# Editing a minibinder against bacterial single-stranded DNA-binding protein

Target sequence: MATATVAEDRGPEPLNAVQLRGRISAVPQTRELPSGDLVVTFRVAVPRPRRRGGGSRAVVDAIDIACWTARTRGYAVRLAVGDAVEVEGALRRRFFASGDGRVSRYEVEASTLRRPRPVRRG

Starting binder: QYYYKYPNESPPPSSPKAKELWYLVKEYNKTKDEKVKKEILKLVKKYPDLKEEDSYNYEYAERLEKEEQ

Structure prediction before any mutation:
């Protein structure tokens, strides 16, 4: 338990970091905002570990990803459903007016997208 | 593939303040009129609650403010 070899800097720096690995489950979509900014969005299906002796069906989290930079948009538009992807980014809550004007959605704003390395034990 | 030919443009929000921001941002993008930019910045300063009514356009306004050039 006592393995801290160097005092870590535990200052009040904020932390918002997400790492995901999964497969594309929704075709990437390009949206244009009134500013003229483009965003590419897609969805990553991330399976949860199966419980030992548990249910027969896998549980999958579908996580929305948003790409705002030219680099991440360029990568994202080439993705197809079923492609494996590794995402690094930050969790964002976005607010939109829709109907009654009170809608929010959580998404991961991607900073890095890459192809995960293959699993070697298959 | 035809999905990529129909980029979704966010509709204007129903909230009066958020709707005003939405249209000002669209107008600024179209015209680059510095008077419109000043109106955007004044609006978001006056109504900080806009951050929770239209986060994309509010954040855009914050980027405009940081562009002092």
């Amino acid at each position: 338990m006592a393995t801290a070899t160097v005092a870590e800097d535990r200052g009040p720096e904020p932390l918002n970091a997400v790492q995901l690995r999964g497969r594309i489950s929704a075709v990437p979509q390009t949206r244009e905002l009134p500013s003229g900014d483009l965003v590419v969005t897609f969805r990553v299906a991330v399976p949860r570990p199966r419980r030992r002796g548990g249910g027969s069906r896998a549980v999958v989290d579908a996580i929305d990803i948003a790409c705002w930079t030219a680099r991440t948009r360029g990568y994202a538009v080439r993705l197809a459903v079923g492609d494996a992807v590794e995402v690094e980014g930050a969790l964002r809550r976005r607010f939109f007016a829709s109907g009654d004007g009170r809608v929010s959605r959580y998404e991961v704003e991607a900073s890095t997208l890459r192809r995960p390395r293959p699993v070697r034990r298959g | 593939q035809y999905y990529y030919k129909y980029p979704n443009e966010s509709p204007p929000p129903s909230s009066p303040k958020a709707k005003e921001l939405w249209y000002l941002v669209k107008e600024y993008n179209k015209t680059k009129d510095e008077k419109v930019k000043k109106e955007i910045l004044k609006l978001v300063k006056k109504y900080p609650d806009l951050k929770e009514e239209d986060s994309y356009n509010y954040e855009y306004a914050e980027r405009l403010e940081k562009e002092e050039q």

Every structure here, and every gain, loss or tie in binding, was computed rather than measured.

## Step 1: p.Pro7Phe/p.Ser14Asp/p.Lys51Arg/p.Asp54Phe

These edits left the binder with far weaker predicted binding than its parent, the best design so far (here, the starting one). Binder Ser14 had hydrogen-bonded to the backbone of target Gly99, while the other edited residues had only grazed the target. The variant could not be placed reliably, so the cause stayed unclear.

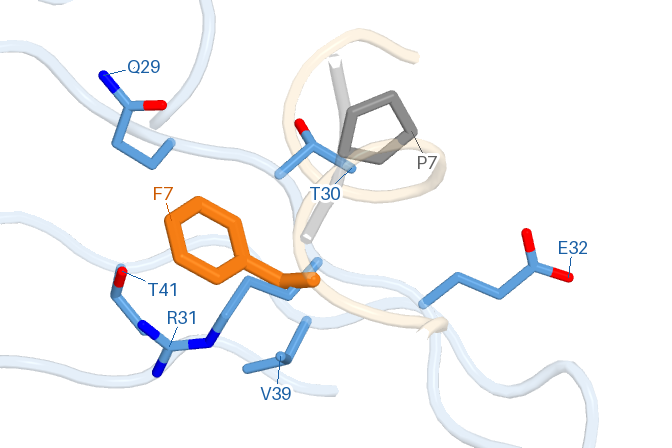
The p.Pro7Phe edit overlaid on the parent's pose near target Thr30, Arg31 and Glu32, with the old side chain gray, the new one orange and target residues blue. In every panel, a dashed line is a polar contact in that particular model; some don't hold up in repeat predictions, and the text doesn't count them.

## Step 2: p.Tyr4Leu/p.Glu9Tyr/p.Asn29Arg/p.Glu53Tyr

This set was predicted to underperform the parent. In binder helix 1, Arg29 added a salt bridge to target Glu32. In helix 3, Tyr53 gained a backbone hydrogen bond with target Ala97 and packed against Gly101 and Arg102. Binder positions 4 and 9 still made little or no contact, so the contacts did not explain the loss.

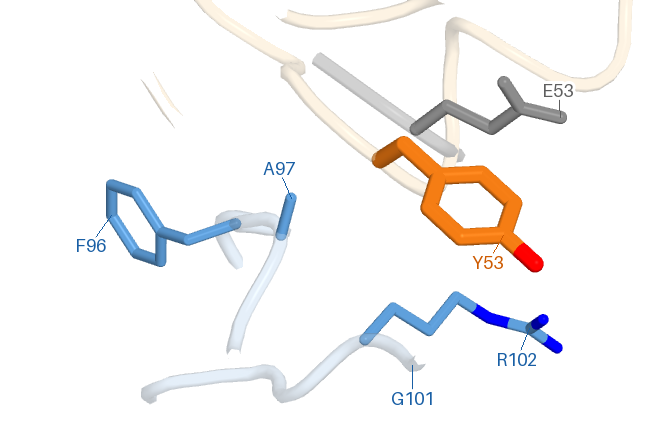
The p.Glu53Tyr edit beside target Phe96, Ala97, Gly101 and Arg102.

## Step 3: p.Ser10His

Introduced into a binder loop, p.Ser10His left predicted affinity about the same. Serine had brushed target Glu32 and Leu33, and the larger histidine added only a glancing touch on Phe96. The edit was not kept.

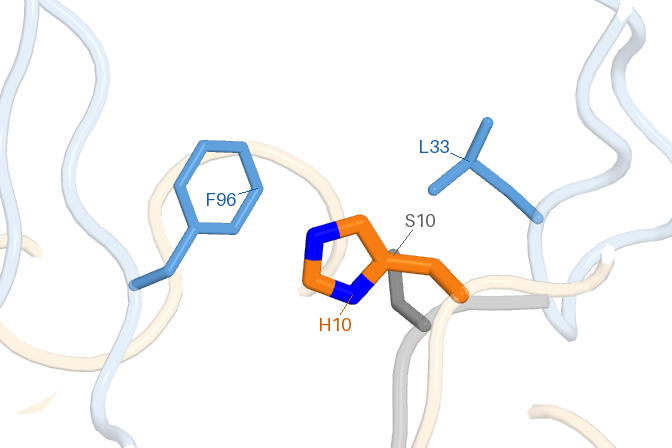
The p.Ser10His edit near target Leu33 and Phe96.

## Step 4: p.Glu52Tyr

The p.Glu52Tyr variant bound better in the model and became the parent. In binder helix 3, glutamate had rested against target Phe95, whereas tyrosine reached both Phe95 and Arg102. An aromatic ring plausibly suited this spot because it can pack against another ring and against arginine's flat, charged tip. Binder Ser14 also gained a backbone hydrogen bond with target Ala97.

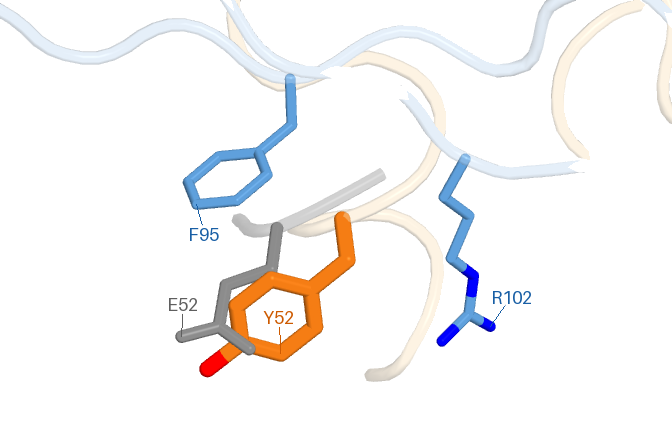
The p.Glu52Tyr edit with target Phe95 and Arg102.

## Step 5: p.Tyr52Phe/p.Asn57Arg/p.Glu59Arg

For this trio, the computed verdict was strongly destabilizing for binding, and no dependable pose emerged. Binder Tyr52 lost its hydroxyl, and helix 4 gained arginines at position 57, near target Pro34, and position 59, formerly salt-bridged to target Arg94. Charge repulsion was a plausible cause, though it was not tested alone.

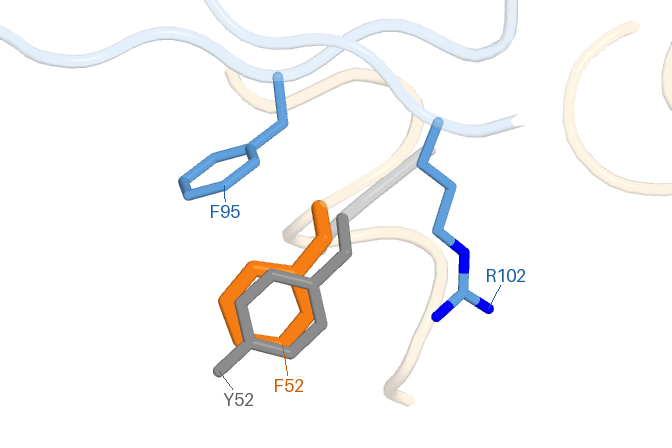
The p.Tyr52Phe edit overlaid on the parent's pose beside target Phe95 and Arg102.

## Step 6: p.Lys26Trp/p.Asn29Arg/p.Tyr56Phe

Together, these edits were expected to leave the binder holding on far less tightly. Binder Lys26 and Asn29 had lain against target Pro34 and Ser35. In helix 4, Tyr56 had hydrogen-bonded to target Glu107, which a phenylalanine side chain cannot do. With the variant's placement uncertain, no single edit could be blamed.

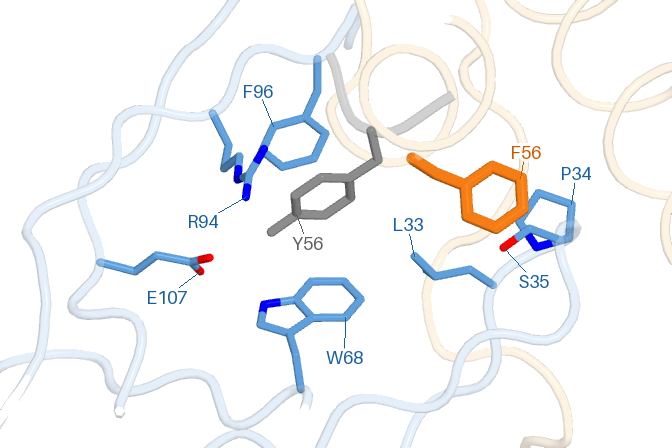
The p.Tyr56Phe edit overlaid on the parent's pose among target Leu33, Trp68, Arg94 and Glu107.

## Step 7: p.Ser14Asp/p.Asn29Arg/p.Tyr47Asn

This combination fell short of the parent in predicted binding. Binder Asp14 kept most of serine's loop contacts but lost the hydrogen bond to the backbone of target Ser98. Binder Arg29 again paired with target Glu32, while Lys26 slipped off target Pro34 and position 47 stayed outside the interface. The losses may have outweighed the new salt bridge.

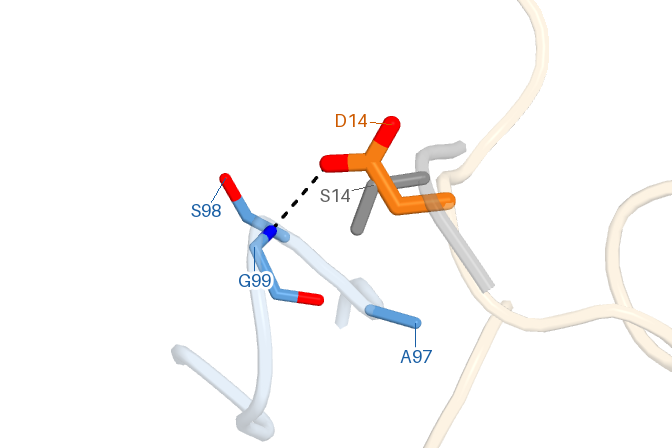
The p.Ser14Asp edit beside target Ala97, Ser98 and Gly99.

## Step 8: p.Asn8Ile/p.Glu9Asp/p.Asp49Leu

With these edits, modelled affinity declined and the binder adopted a different pose. Its loop lost Asn8's backbone hydrogen bonds with target Thr30 and Glu32, along with Glu9's faint contact. In helix 3, position 49 traded a salt bridge with target Arg102 for packing on target Pro34. The lost polar links may have helped orient the binder.

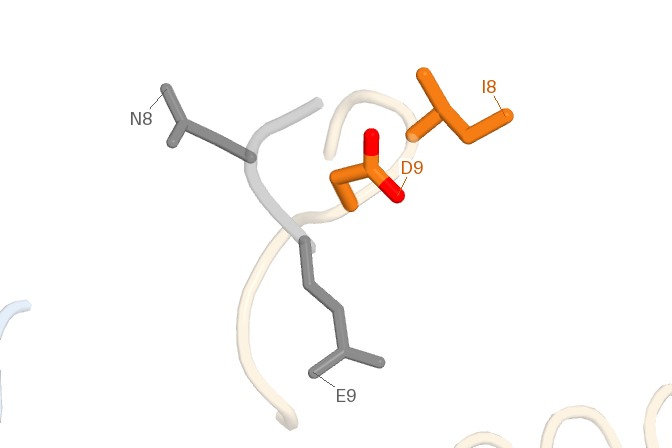
The p.Asn8Ile/p.Glu9Asp edits, with the old binder overlaid on the new pose and no target residue close enough to draw.

## Step 9: p.Tyr52Trp/p.Glu53Asp/p.Tyr56Val

This variant was predicted to bind far worse and had no trustworthy pose. Binder Tyr52 and Glu53 had both engaged target Arg102, and Tyr56 had nestled against target Leu33, Trp68 and Arg94. A bulkier ring at 52, a shorter acid at 53 or the missing ring at 56 could each have spoiled the fit.

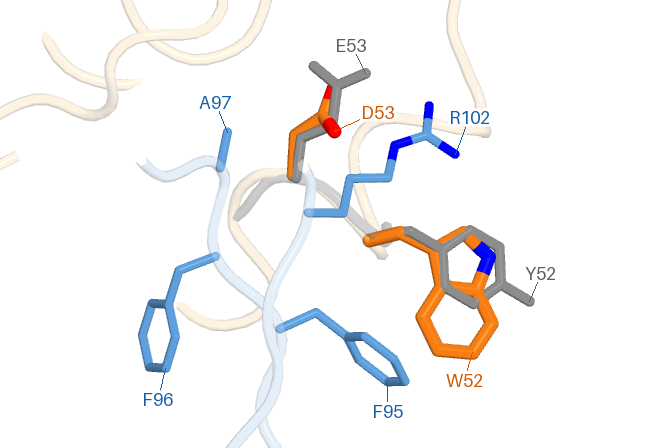
The p.Tyr52Trp/p.Glu53Asp edits overlaid on the parent's pose near target Phe95, Phe96, Ala97 and Arg102.

## Step 10: p.Pro7Val/p.Glu9Pro/p.Asn29His/p.Lys42Glu

These edits were computed to stabilize binding, and all were carried forward. Binder His29 kept asparagine's packing on target Ser35, hydrogen-bonded to its backbone and reached Gly36. Binder Val7 lay against target Thr30 and Glu32, where proline had met Thr30 and Leu38. Positions 9 and 42 of the binder still made little or no contact.

Elsewhere, binder Tyr4 gained contacts with target Thr30, Val40 and Arg73, while Ser14 lost its backbone bond with target Ala97. The credit belonged to the set as a whole.

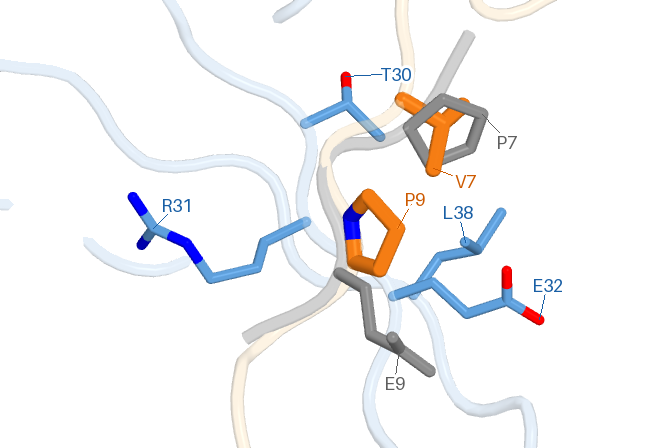
The p.Pro7Val/p.Glu9Pro edits near target Thr30, Arg31, Glu32 and Leu38.

## Step 11: p.Tyr4Gln

With p.Tyr4Gln, the binder was expected to hold on about as tightly, and the parent stayed. The loop tyrosine had packed against a target patch including Thr30, Val40 and Val77 and hydrogen-bonded to Arg73, whereas glutamine merely skimmed Val77. That extensive contact apparently contributed little.

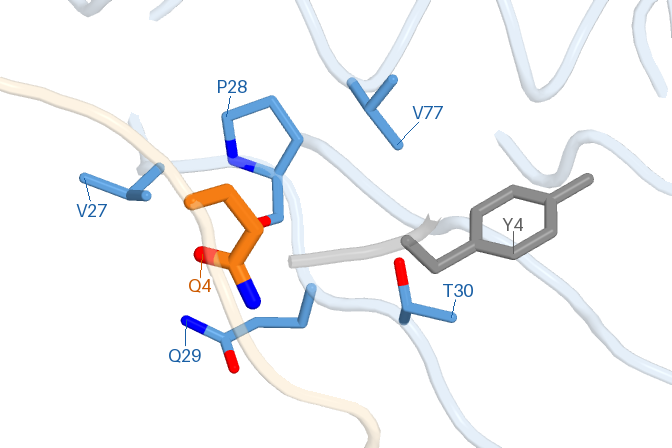
The p.Tyr4Gln edit near target Thr30 and Val77, with the old binder overlaid on the new pose.

## Step 12: p.Tyr6Trp/p.Val7Pro/p.Pro11Glu

This set outperformed the parent in the predictions and replaced it. Binder Tyr6 had hardly reached target Thr30, but in a shifted pose Trp6 spread across the target's strands at Arg94 to Phe96 and Val103 to Arg105. The restored Pro7 met target Phe96, Ser98 and Val103, while Glu11 only brushed Phe96.

Binder Asn8, Pro9 and Ser10 gained contacts with target Arg31, Leu33 and Glu32, respectively, and Tyr4 left its patch. The loop seemed to have found a better seat.

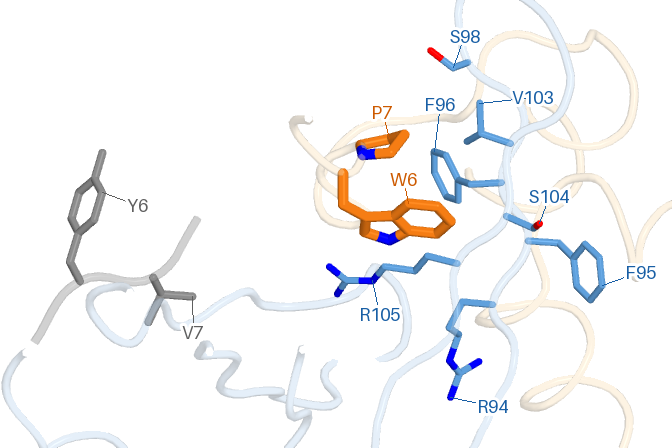
The p.Tyr6Trp/p.Val7Pro edits near target Arg94, Phe96, Val103 and Arg105, with the old binder overlaid on the new pose.

## Step 13: p.Lys26Gly/p.Asp49Thr/p.Asp54Gly

Introduced together, these edits sharply reduced predicted affinity and left the pose unresolved. Binder Lys26 had packed against target Pro34, Asp49 had paired with target Arg102, and Asp54 had leaned on target Phe96. Besides removing those side chains, the edits added flexible glycines that may have loosened the fold.

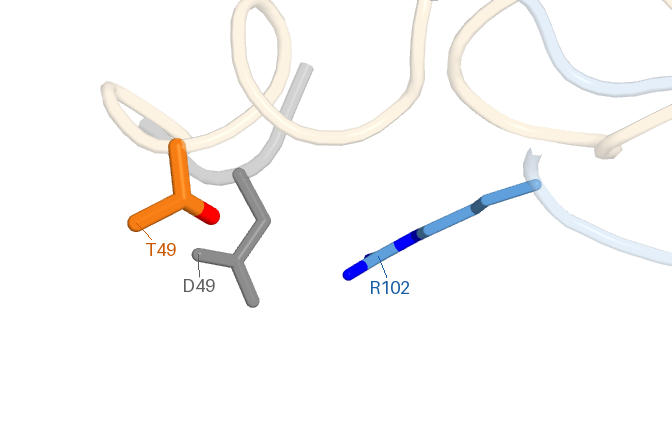
The p.Asp49Thr edit overlaid on the parent's pose beside target Arg102.

## Step 14: p.Pro13Val

The p.Pro13Val variant bound worse in the model. Proline had packed against target Phe96 and Ala97, but valine made no lasting contact. Binder Ser14 also lost its hydrogen bonding to target Ala97, and Trp6 lost target Val103, suggesting that proline's rigid ring had held the loop in shape.

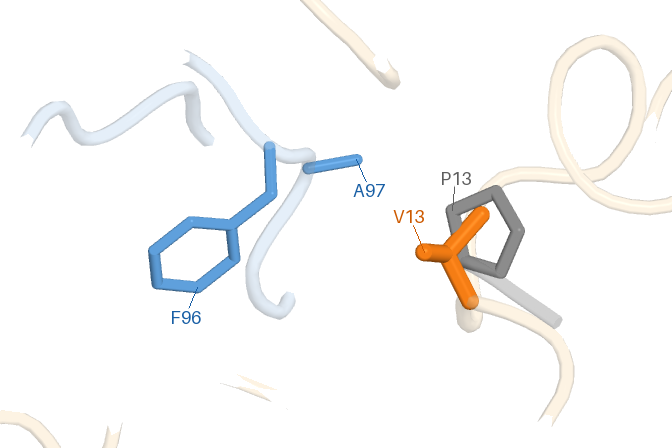
The p.Pro13Val edit near target Phe96 and Ala97.

## Step 15: p.Trp6Glu/p.Pro9Glu/p.Ile40Val/p.Glu53Met

The computed verdict on this set was a large loss of binding. Binder Glu6 and Glu9 formed salt bridges with target Arg105 and Arg31, but tryptophan's broad packing vanished. Binder Met53 kept the backbone bond with target Ala97 without the salt bridge to Arg102, and position 40 stayed off the interface. New charge pairs apparently could not repay those losses.

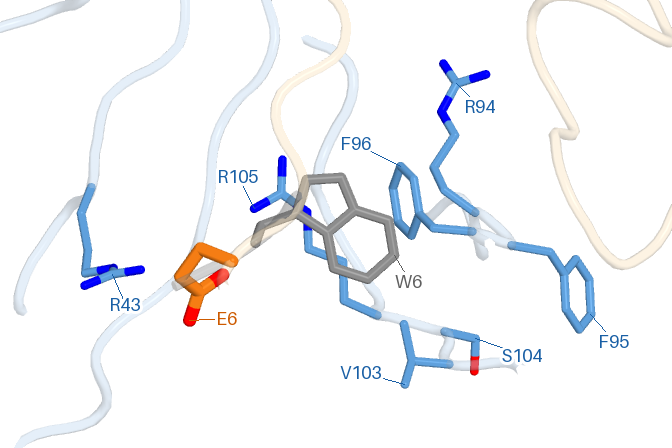
The p.Trp6Glu edit among target Arg94, Phe96, Val103 and Arg105.

## Step 16: p.Pro13Val/p.Ser15Val/p.His29Leu/p.Ser55Glu

These edits left predicted binding far weaker, with no reliable placement. One, p.Pro13Val, had already hurt alone, while binder Ser15 had made little contact. Binder His29 had hydrogen-bonded to target Ser35, and Ser55 to target Arg94 and Phe95. A nonpolar leucine and a longer, charged glutamate may have disrupted those bonds.

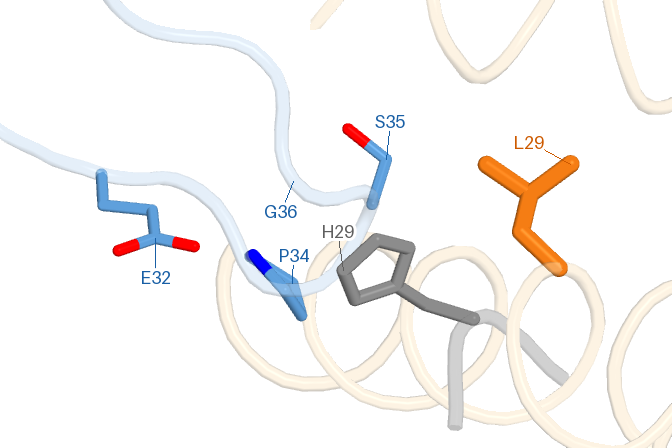
The p.His29Leu edit overlaid on the parent's pose near target Glu32, Pro34, Ser35 and Gly36.

## Step 17: p.Trp6Tyr

The reversion p.Trp6Tyr was predicted to underperform the parent. Of tryptophan's packing partners, tyrosine kept only target Arg105, and binder Ser55 lost its hydrogen bond to target Arg94. This isolated tryptophan's value, which likely came from its larger ring system spanning the strands.

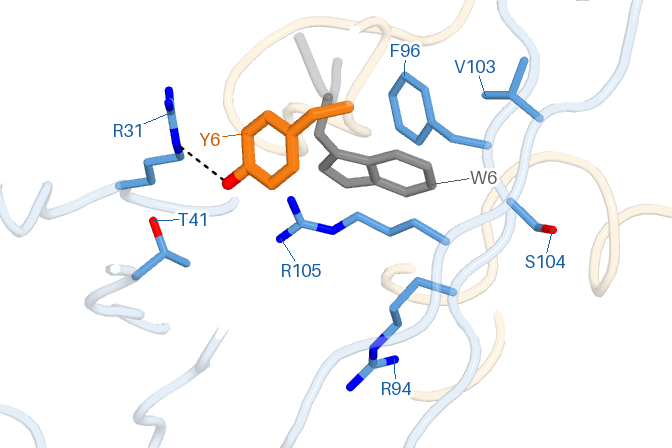
The p.Trp6Tyr edit beside target Arg94, Phe96, Val103 and Arg105.

## Step 18: p.Tyr56Leu

Placed in binder helix 4, p.Tyr56Leu severely compromised modelled affinity. Leucine still touched target Leu33, Trp68 and Arg94 but missed Phe96. Binder Trp6, Pro13 and Ser14 also lost contacts with target Phe95 or Ala97, so the tyrosine may have supported the wider interface.

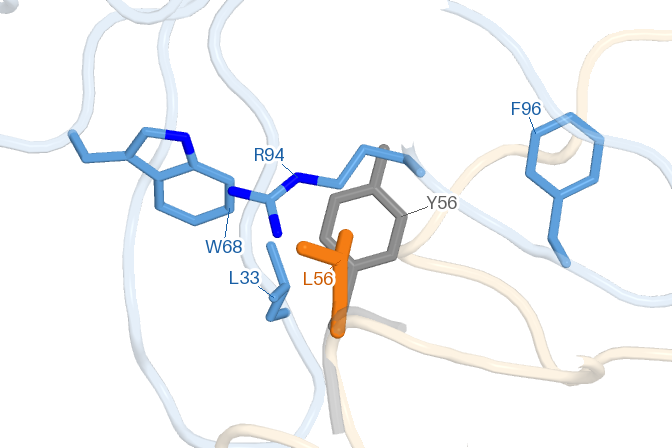
The p.Tyr56Leu edit among target Leu33, Trp68, Arg94 and Phe96.

## Step 19: p.Glu53Phe

The p.Glu53Phe variant was predicted to bind far worse and could not be placed with confidence. Binder Glu53 had made a backbone bond with target Ala97 and a salt bridge with Arg102. Losing the charge probably mattered, though tyrosine and methionine here had still allowed a pose in other unfavorable variants.

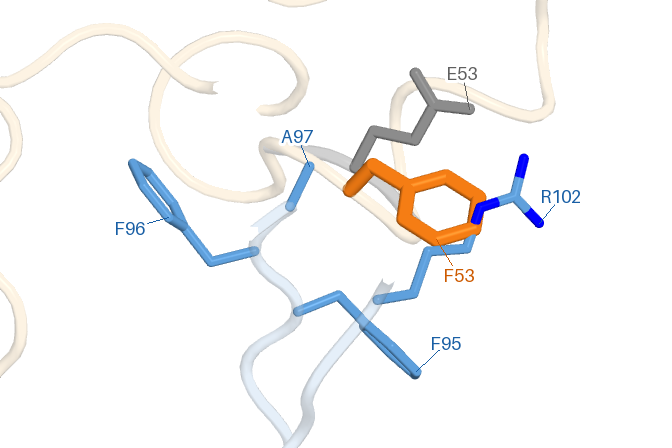
The p.Glu53Phe edit overlaid on the parent's pose near target Phe95, Phe96, Ala97 and Arg102.

## What this target wants from a binder

The best design came from step 12 and was predicted to bind far better than the start. Its net edits were p.Tyr6Trp/p.Glu9Pro/p.Pro11Glu/p.Asn29His/p.Lys42Glu/p.Glu52Tyr.

Final binder: QYYYKWPNPSEPPSSPKAKELWYLVKEYHKTKDEKVKKEILELVKKYPDLKYEDSYNYEYAERLEKEEQ

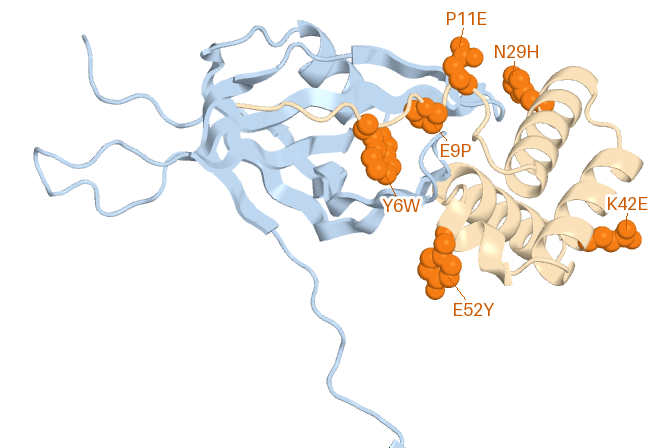
The final complex, with the target pale blue, the binder pale orange and side chains that differ from the start as orange spheres.

The predictions favored aromatic side chains against the target's strands around Arg94 to Phe96 and Arg102 to Arg105. Single edits supported binder Trp6, Tyr52 and Tyr56, along with a rigid Pro13 and an acidic Glu53 facing target Arg102.

With less direct evidence, they favored acids at binder positions 49 and 59 opposite target arginines, a small, hydrogen-bonding Ser55 beside target Phe95, and Lys26 and His29 against the target's Pro34 to Gly36 loop.

The predictions argued against shrinking the rings at binder positions 6 and 56, loosening the loop at 13, or removing those acids. Added contacts were no guarantee, since several variants gained salt bridges and still lost predicted affinity.